The binder covers a patch of strands, loops and short stretches of helix on a flavin reductase like domain-containing protein from Actinomycetes, where aromatic side chains lie among serines and arginines. All structures and effects on binding described here come from computational prediction rather than measurement.

Target: MMAEPLFDSAEFRQVCGHFPTGVTAVTAVTAGGAVAALTVNSFTSVSLHPAKVLFCVTSFSSSFPVLMDADRIAVHILSQDQEDVARRFATSGLSGEQRLDGVSWVPGPDGVPLLPDTPAILAGRRDEVITSGDHVIVLIDVDRVHLKPTDVPALSFYRGRFVTPSRTTE

Starting binder, a 74-residue minibinder: MSRRERRRRIREVKKELKDLEDQYFAMKRFKQGEKPYSPYFAEGDINEKTIDRKMNEAEDRYNYLKELLEELEQ

Modelled complex:
Amino acid sequence: MMAEPLFDSAEFRQVCGHFPTGVTAVTAVTAGGAVAALTVNSFTSVSLHPAKVLFCVTSFSSSFPVLMDADRIAVHILSQDQEDVARRFATSGLSGEQRLDGVSWVPGPDGVPLLPDTPAILAGRRDEVITSGDHVIVLIDVDRVHLKPTDVPALSFYRGRFVTPSRTTE
Amino acid sequence: MSRRERRRRIREVKKELKDLEDQYFAMKRFKQGEKPYSPYFAEGDINEKTIDRKMNEAEDRYNYLKELLEELEQ
């Protein structure tokens, strides 16, 4: 048995929530055509050469089997106009197919669902998967990017709430 | 199997046993009504219908690896 930490999970979550993040929608497809769609805010860039990003997902996520078997994964960096997507892809009890049925999407070149209203999209193949406690870190070798010019602010998450960046400078 | 390879394998098995324990207790806490151990977005992507099956799978894998570890440490 491990020694008990000096804090509980609620305290840990509260402390981590002071770090503002963007919000992503992750989609994936297997060779057999199964799809995943989930909201993730544990995204970070990792490497330039080769281009890599990561995100984290709990090992008992409903999306986990599809993510582990996927040929293609796309990461959508959401704008504030896509809060409804973020909420839908986080809704309990919906399959990946059901989540996609409620949003505008198109099949990408390799069949991965793409959300075309999204300002910034990264796509690639799963690289390493690293188990760390009750989550896995999913690394992605990025081979495609898409950037659409936009004045719409990013969707952000801070202290348990969707927020948008506020600027006073010009 | 070389001595170095056996020691590496033992470390790998011990790590997986620890990870399985962490995963099992995270699922148990979720069933007891606590939010998953995720700082931000854990609530909507957990399949309540399959969590018992996943806990059973973790227990089965754990027991297998415990037997393997005993063999490796003989």

The binder presents its first helix, a long loop and part of its second helix to this surface. Each design carries substitutions in the incumbent, the best binder so far, and is compared with it.

## Design 1

Together, Phe41Leu, Gly44Arg and Ile46Leu make the binder a worse predicted partner for the target. In the incumbent's loop, Phe41 rests against target Thr39, Asn41, Phe157 and Phe162, Gly44 shares a backbone hydrogen bond with target Ser92, and Ile46 contacts target Phe60. The variant cannot be placed reliably, and no single substitution can be blamed.

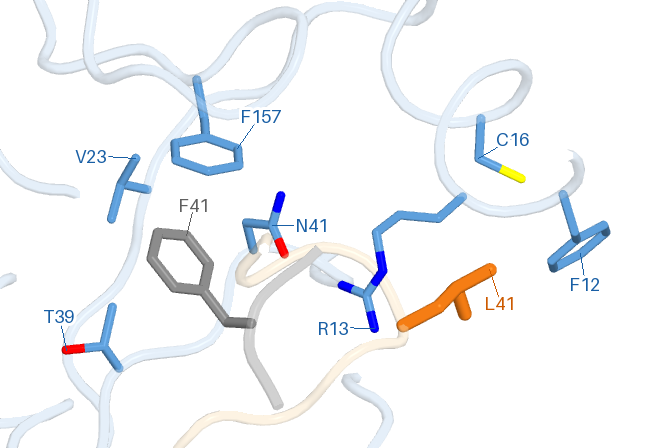
Phe41Leu, laid onto the earlier pose near target Thr39, Asn41 and Phe157, with the old side chain gray, the new one orange and target residues blue. Each close-up shows one of several predicted models, with close polar atoms joined by dashes; the discussion ignores those that don't recur across predictions.

## Design 2

With Tyr37Glu, predicted binding deteriorates. The loop tyrosine lies against target Phe12, whereas the glutamate variant has no dependable pose. A carboxylate is probably a poor partner for this nonpolar ring.

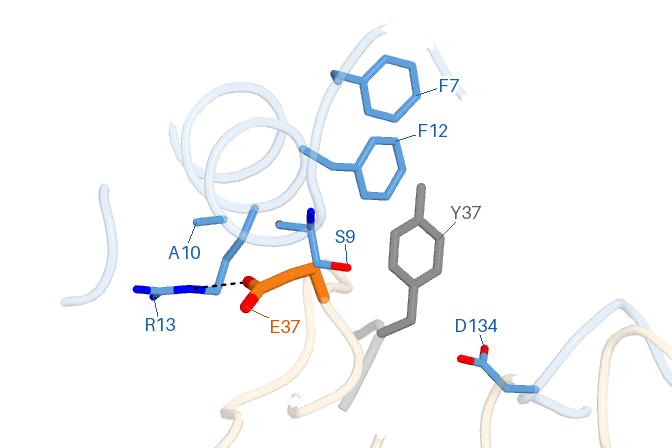
Tyr37Glu near target Phe12 and Arg13.

## Design 3

Tyr37Leu sends predicted binding up and is carried forward. Leucine keeps the contact with target Phe12 and adds Arg13. Binder Pro39 moves from target Cys16 to Arg13, Glu34 meets target Ser9, and Tyr40 gains a hydrogen bond to target Arg87. Taken with the glutamate result, this suggests that position 37 needs hydrophobic character but no aromatic ring.

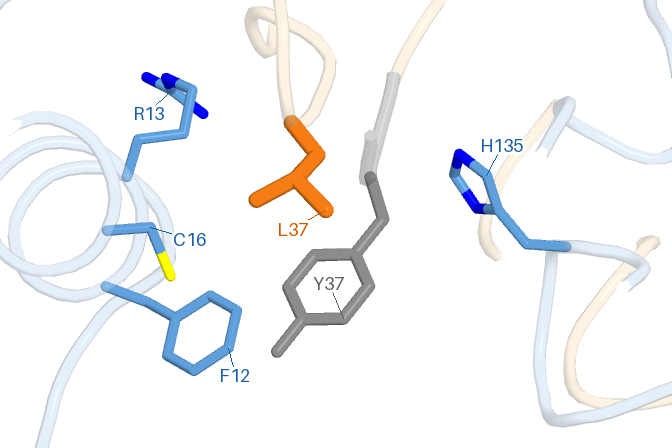
Tyr37Leu near target Phe12 and Arg13, with the old binder laid onto the new pose.

## Design 4

The computed effect of Glu21Gln, Glu34Val and Asp45Pro on binding is strongly negative, and the pose becomes uncertain. Helical Glu21 only grazes the target, and loop Glu34 hydrogen bonds to target Ser9. Loop Asp45 is far more connected, with hydrogen bonds to target Ser61, Ser62 and Ser63 and a salt bridge to Arg99. Proline has neither a carboxylate nor a backbone NH, making it the likeliest culprit, though it is not tested alone.

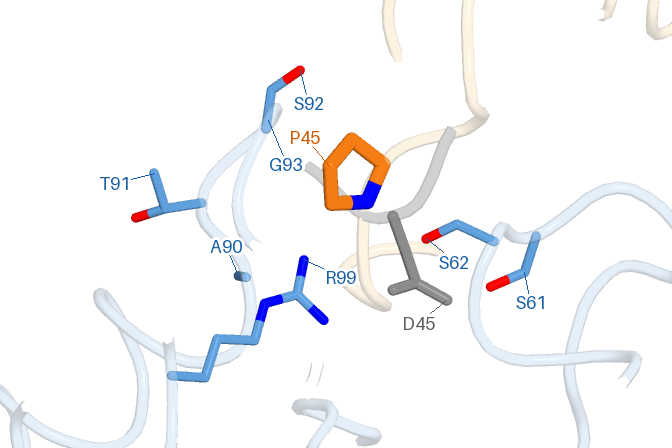
Asp45Pro near target Ser61, Ser62 and Arg99.

## Design 5

Ala26Phe confers diminished predicted binding. The alanine, on the first helix, fits against target Phe60 and Asp134, and its replacement leaves the binder without a trustworthy placement. The space may be too tight for a ring.

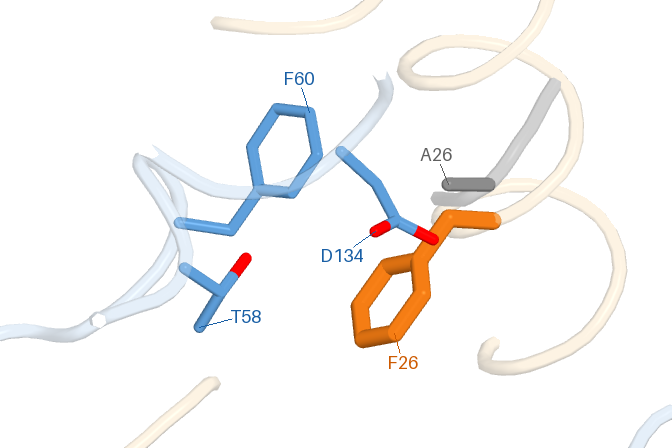
Ala26Phe near target Phe60 and Asp134.

## Design 6

The predicted outcome for Asp22Ala is a gain, and it joins the incumbent. Both residues contact target Gly133 from the first helix, but the pose shifts. Binder Gln23 gains a hydrogen bond to the Gly133 backbone, while Tyr40 leaves target Arg87 and Glu34 loosens from Ser9. Removing a negative charge near target Asp134 plausibly helps the helix settle.

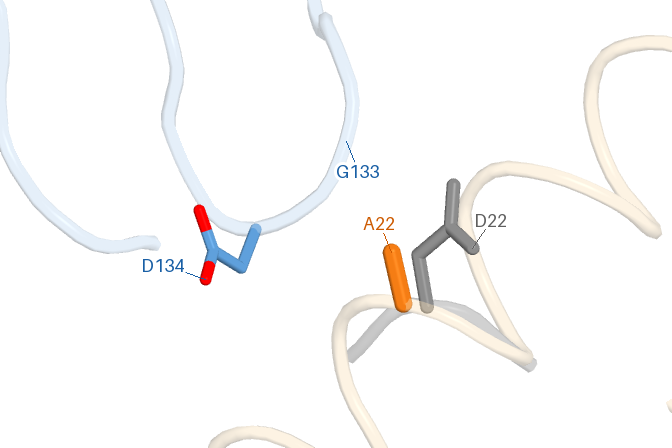
Asp22Ala beside target Gly133 and Asp134.

## Design 7

With Asp19Tyr, Ser38Glu, Glu43Thr and Ile46Lys, the binder is expected to bind far worse. In the incumbent, helical Asp19 touches target Thr131 and hydrogen bonds to the Gly133 backbone, while loop residues Ser38, Glu43 and Ile46 meet target Arg13, Thr58 and Phe60, respectively. No reliable complex emerges. Losing the aspartate's hydrogen bond or placing a charge against Phe60 could each contribute.

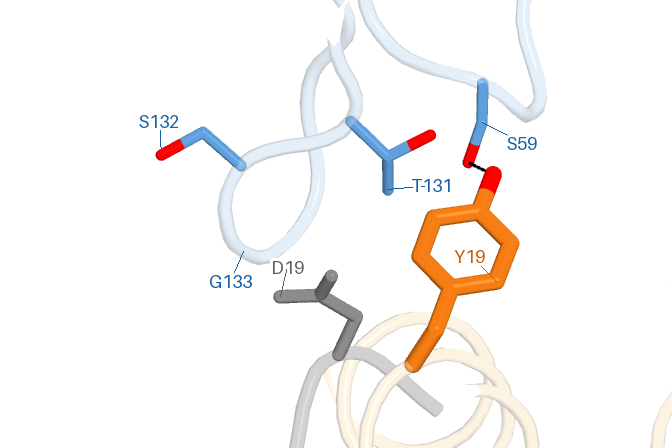
Asp19Tyr near target Thr131, Ser132 and Gly133.

## Design 8

For Lys18Arg, Pro39Gly, Glu43Ala and Asn47Pro, modelled binding declines. Glycine gives up the proline's contacts with target Arg13, Cys16 and Asn41, and alanine only brushes target Thr58, where glutamate rested. Arg18 just reaches target Met2, and Pro47 loses a faint contact with target Ser62. The pose shifts and binder Asp45 loses backbone hydrogen bonds to Ser62, which may matter more than any local change.

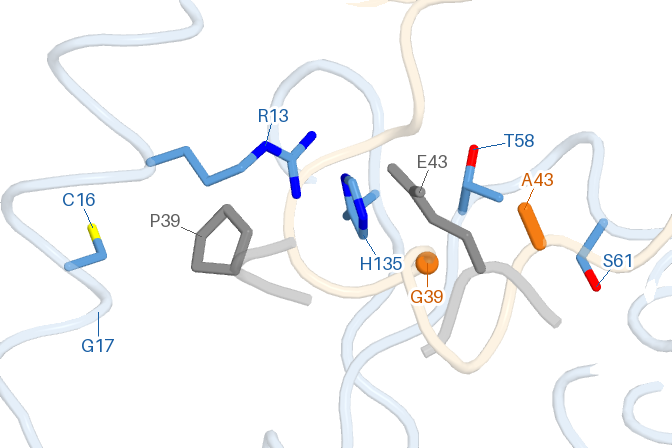
Glu43Ala and Pro39Gly with target Arg13, Cys16 and Thr58.

## Design 9

Ser38His, Ala42Glu and Thr50Asp send predicted binding sharply up, and all are retained. In the loop, Ala42 contacted target Val40, whereas Glu42 lies against target Thr58 and His135 and hydrogen bonds to the histidine. His38 trades the serine's contact with target Arg13 for marginal ones, and position 50, on the second helix, has no lasting contact before or after. Elsewhere, binder Phe30 reaches target Phe60, Leu37 reaches His135, and Tyr40 regains Arg87. The glutamate's reach and polarity offer the most direct explanation, but its share is not isolated.

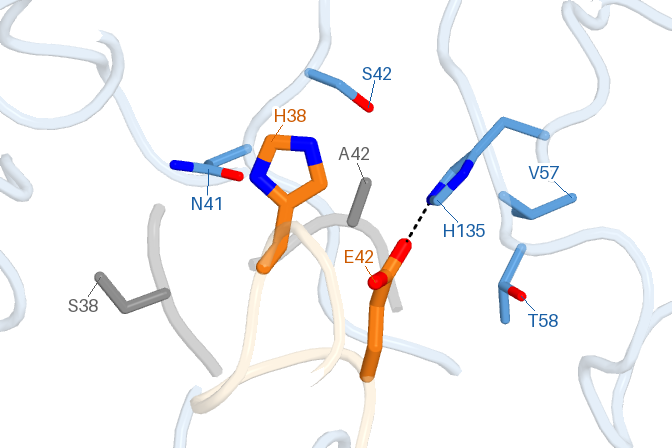
Ala42Glu and Ser38His near target Thr58 and His135, with the old binder laid onto the new pose.

## Design 10

The expected effect of Met27Arg, Phe41Tyr and Gly44Asn is strongly negative. Arg27, on the first helix, keeps the methionine's contact with target Phe60 and adds a hydrogen bond to the Ser59 backbone. Tyr41 retains target Thr39, Phe157 and Phe162 but loses Val23 and Asn41. Asn44 exchanges a backbone hydrogen bond to target Arg99 for contacts with Ala90, Thr91 and Ser92. The new polar bonds apparently fail to make up for disturbed packing.

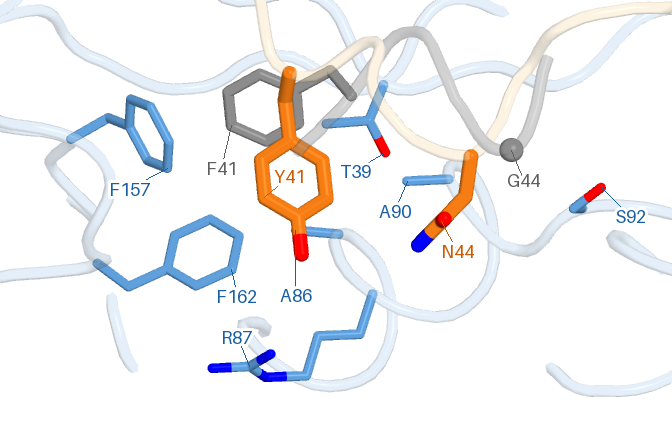
Phe41Tyr and Gly44Asn near target Ala90, Ser92, Phe157 and Phe162.

## Design 11

Ala26Ile confers greatly diminished predicted binding. Isoleucine touches target Phe60 and Asp134 as alanine does, but binder Phe30 loses Phe60 and Glu42 loses its packing against target His135, although Glu34 gains a salt bridge to target Arg13. As with phenylalanine, extra bulk here seems to keep the helix from seating closely.

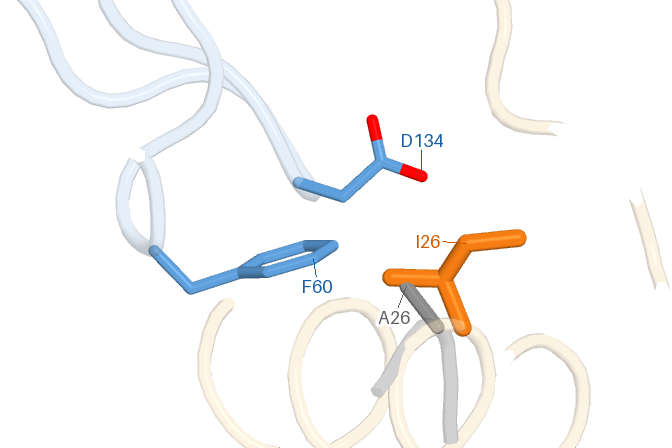
Ala26Ile beside target Phe60 and Asp134.

## Design 12

The predicted outcome for Pro39Gly is a wash, and proline stays. The loop loses a contact with target Arg13, binder Tyr40 moves from target Arg87 and Phe157 to Ala90, and Glu42 gains a hydrogen bond to the target Thr58 backbone. The proline appears dispensable in this incumbent, hinting that other substitutions account for the loss in design 8.

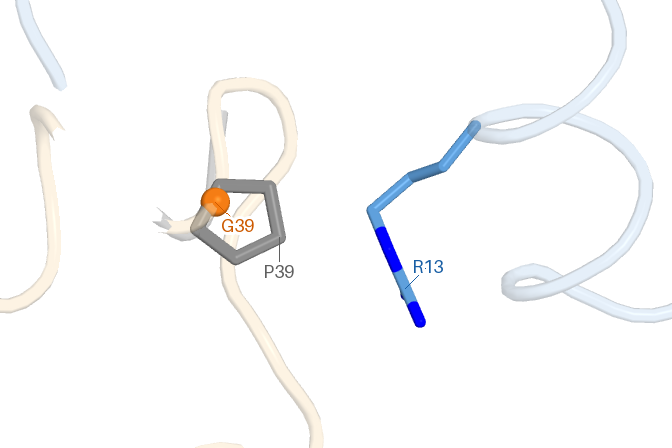
Pro39Gly beside target Arg13.

## Design 13

Lys35Pro, Pro36Leu and Phe41Leu, all in the loop, weaken the binder's predicted hold. Pro35 preserves the lysine's packing and backbone hydrogen bond with target Arg13. Position 36 goes from skimming Arg13 to contacting target Phe60, which binder Phe30 loses. Leu41 keeps most of the phenylalanine's partners but not target Val23. Either competition for Phe60 or thinner packing at position 41 could be responsible.

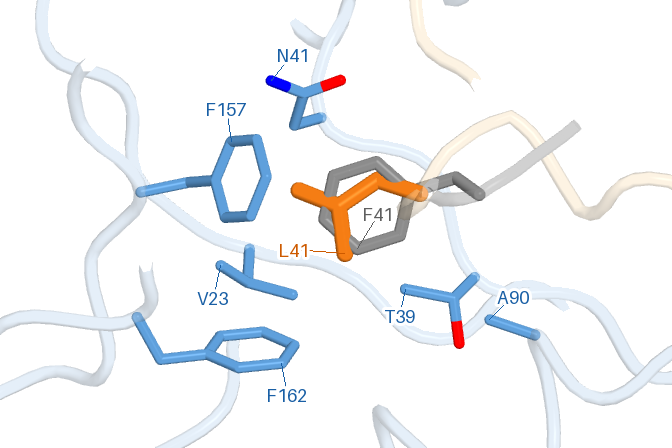
Phe41Leu among target Val23, Thr39, Asn41, Phe157 and Phe162.

## Design 14

With Gly44Asp, computed binding deteriorates. The aspartate touches target Ser92, but the glycine's backbone hydrogen bond to target Arg99 disappears, as does the contact of binder Ile46 with target Thr58. Arginine and asparagine here also appear in losing designs, so this part of the loop may need glycine's small size or backbone freedom.

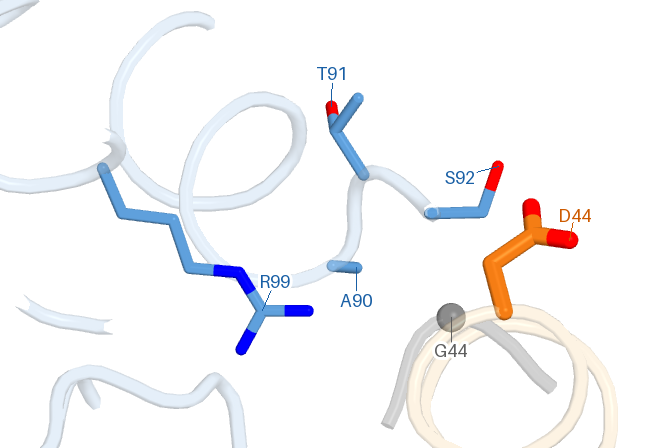
Gly44Asp near target Ser92 and Arg99.

## Design 15

Glu21Ala, Lys35Pro, Tyr40Gly and Ile46Val bring predicted binding up, and all enter the incumbent. Position 21 has no stable contact either way, and Pro35 again preserves the interactions with target Arg13. Gly40 gives up target Arg87, Phe157 and Phe162 and merely brushes Ala90, while Val46 keeps target Phe60 but loses Thr58.

Binder Glu43 gains a backbone hydrogen bond to target Ser92 and Phe25 meets target Met2, but Ala26 leaves Phe60 and Asp45 loses its salt bridge to target Arg99. These contacts do not readily explain the gain.

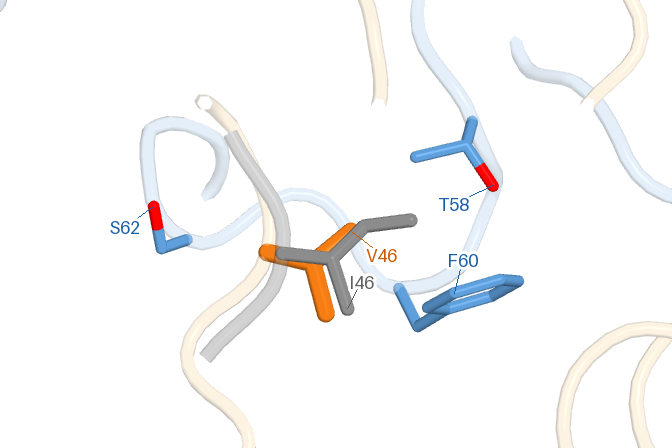
Ile46Val near target Thr58, Phe60 and Ser62.

## Design 16

The modelled effect of Phe25Arg, Phe41Leu and Lys54Leu is roughly neutral, and none is kept. Arg25 drops the contact with target Met2 and grazes Glu4. Leu41 holds target Asn41, Phe157 and Phe162 but loses Val23 and Thr39. On the second helix, Leu54 still contacts target Phe60, without the lysine's hydrogen bond to its backbone. Leucine is thus tolerated at position 41 in this combination, perhaps helped by binder Ala26 regaining Phe60.

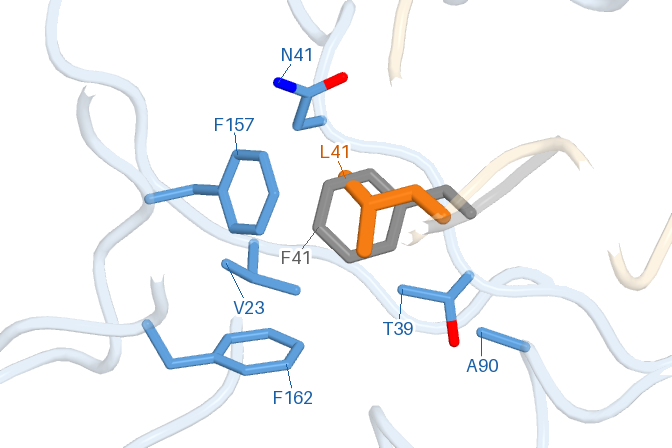
Phe41Leu with target Val23, Thr39, Phe157 and Phe162.

## Design 17

Phe25Arg, Pro36Leu, Phe41Leu and Glu42Ser confer much weaker predicted binding. Arg25 and Leu41 shed the same contacts as in design 16, and Leu36 again reaches target Phe60. Ser42 loses the glutamate's packing and hydrogen bond with target His135, and binder Glu43 and Lys54 lose hydrogen bonds to target Ser92 and Phe60. The comparison points toward positions 36 and 42, although Lys54Leu is also absent here.

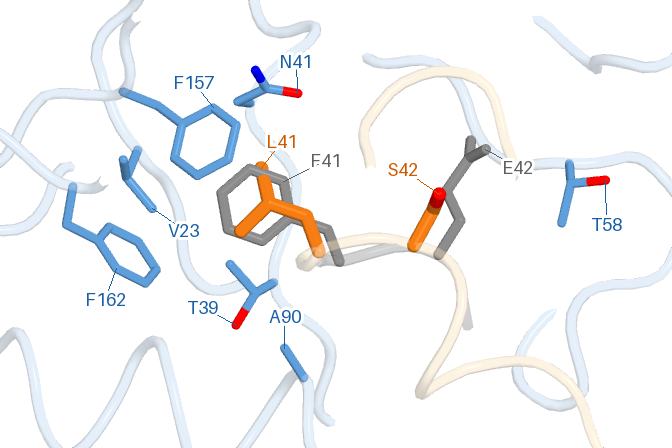
Phe41Leu and Glu42Ser near target Thr39, Thr58, Phe157 and Phe162.

## Design 18

The predicted outcome for Lys18Arg is essentially a wash, so lysine remains. Neither side chain makes a persistent target contact from this position on the first helix, and the charge is conserved.

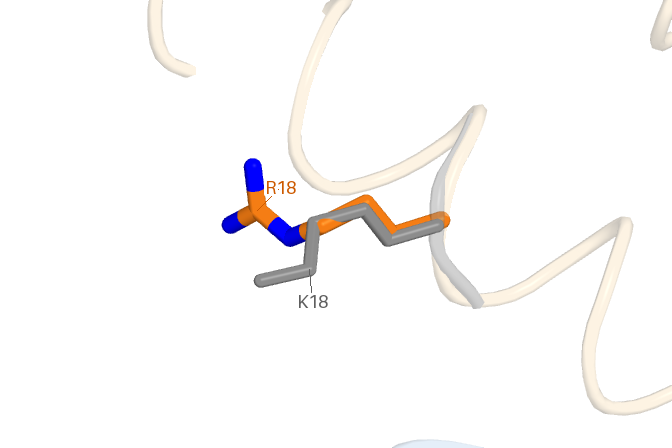
Lys18Arg, with no target residue close enough to be drawn.

## What the target favors

The best binder is design 15, which has a confidently modelled interface and is predicted to bind far better than the start. It carries Glu21Ala, Asp22Ala, Lys35Pro, Tyr37Leu, Ser38His, Tyr40Gly, Ala42Glu, Ile46Val and Thr50Asp.

Final binder: MSRRERRRRIREVKKELKDLAAQYFAMKRFKQGEPPLHPGFEEGDVNEKDIDRKMNEAEDRYNYLKELLEELEQ

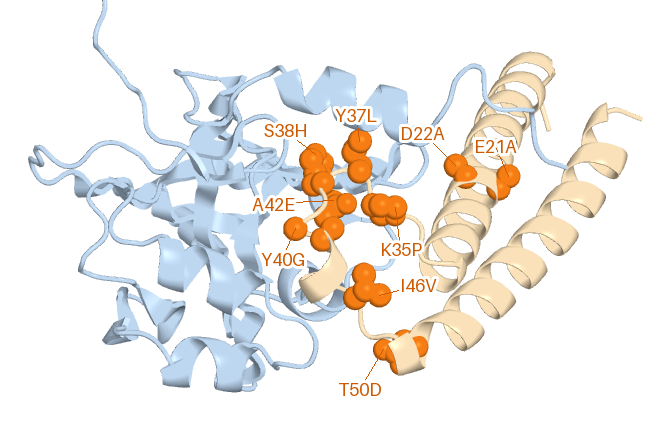
The final complex, with the target pale blue, the binder pale orange and side chains that differ from the start as orange spheres.

On the first helix, the predictions favor alanine at position 22, against target Gly133, and at position 26, beside target Asp134. Binder Met27, Phe30, Val46 and Lys54 supply nonpolar surface around target Phe60, while Lys15 and Asp19 hydrogen bond to the target backbone at Thr131 and Gly133.

In the loop, they favor leucine at position 37 against target Phe12 and glycine at position 44. With evidence only from combined substitutions, they also favor a hydrophobic residue at position 41 against target Phe157 and Phe162, glutamate at position 42 for target His135, and aspartate at position 45 for target Ser61 to Ser63. Binder positions 18 and 39 tolerate the substitutions tested singly.

The changes to avoid, by these predictions, are bulk at position 26, acidic residues at positions 22, 37 and 44, and, less certainly, leucine at position 36 and proline at position 45.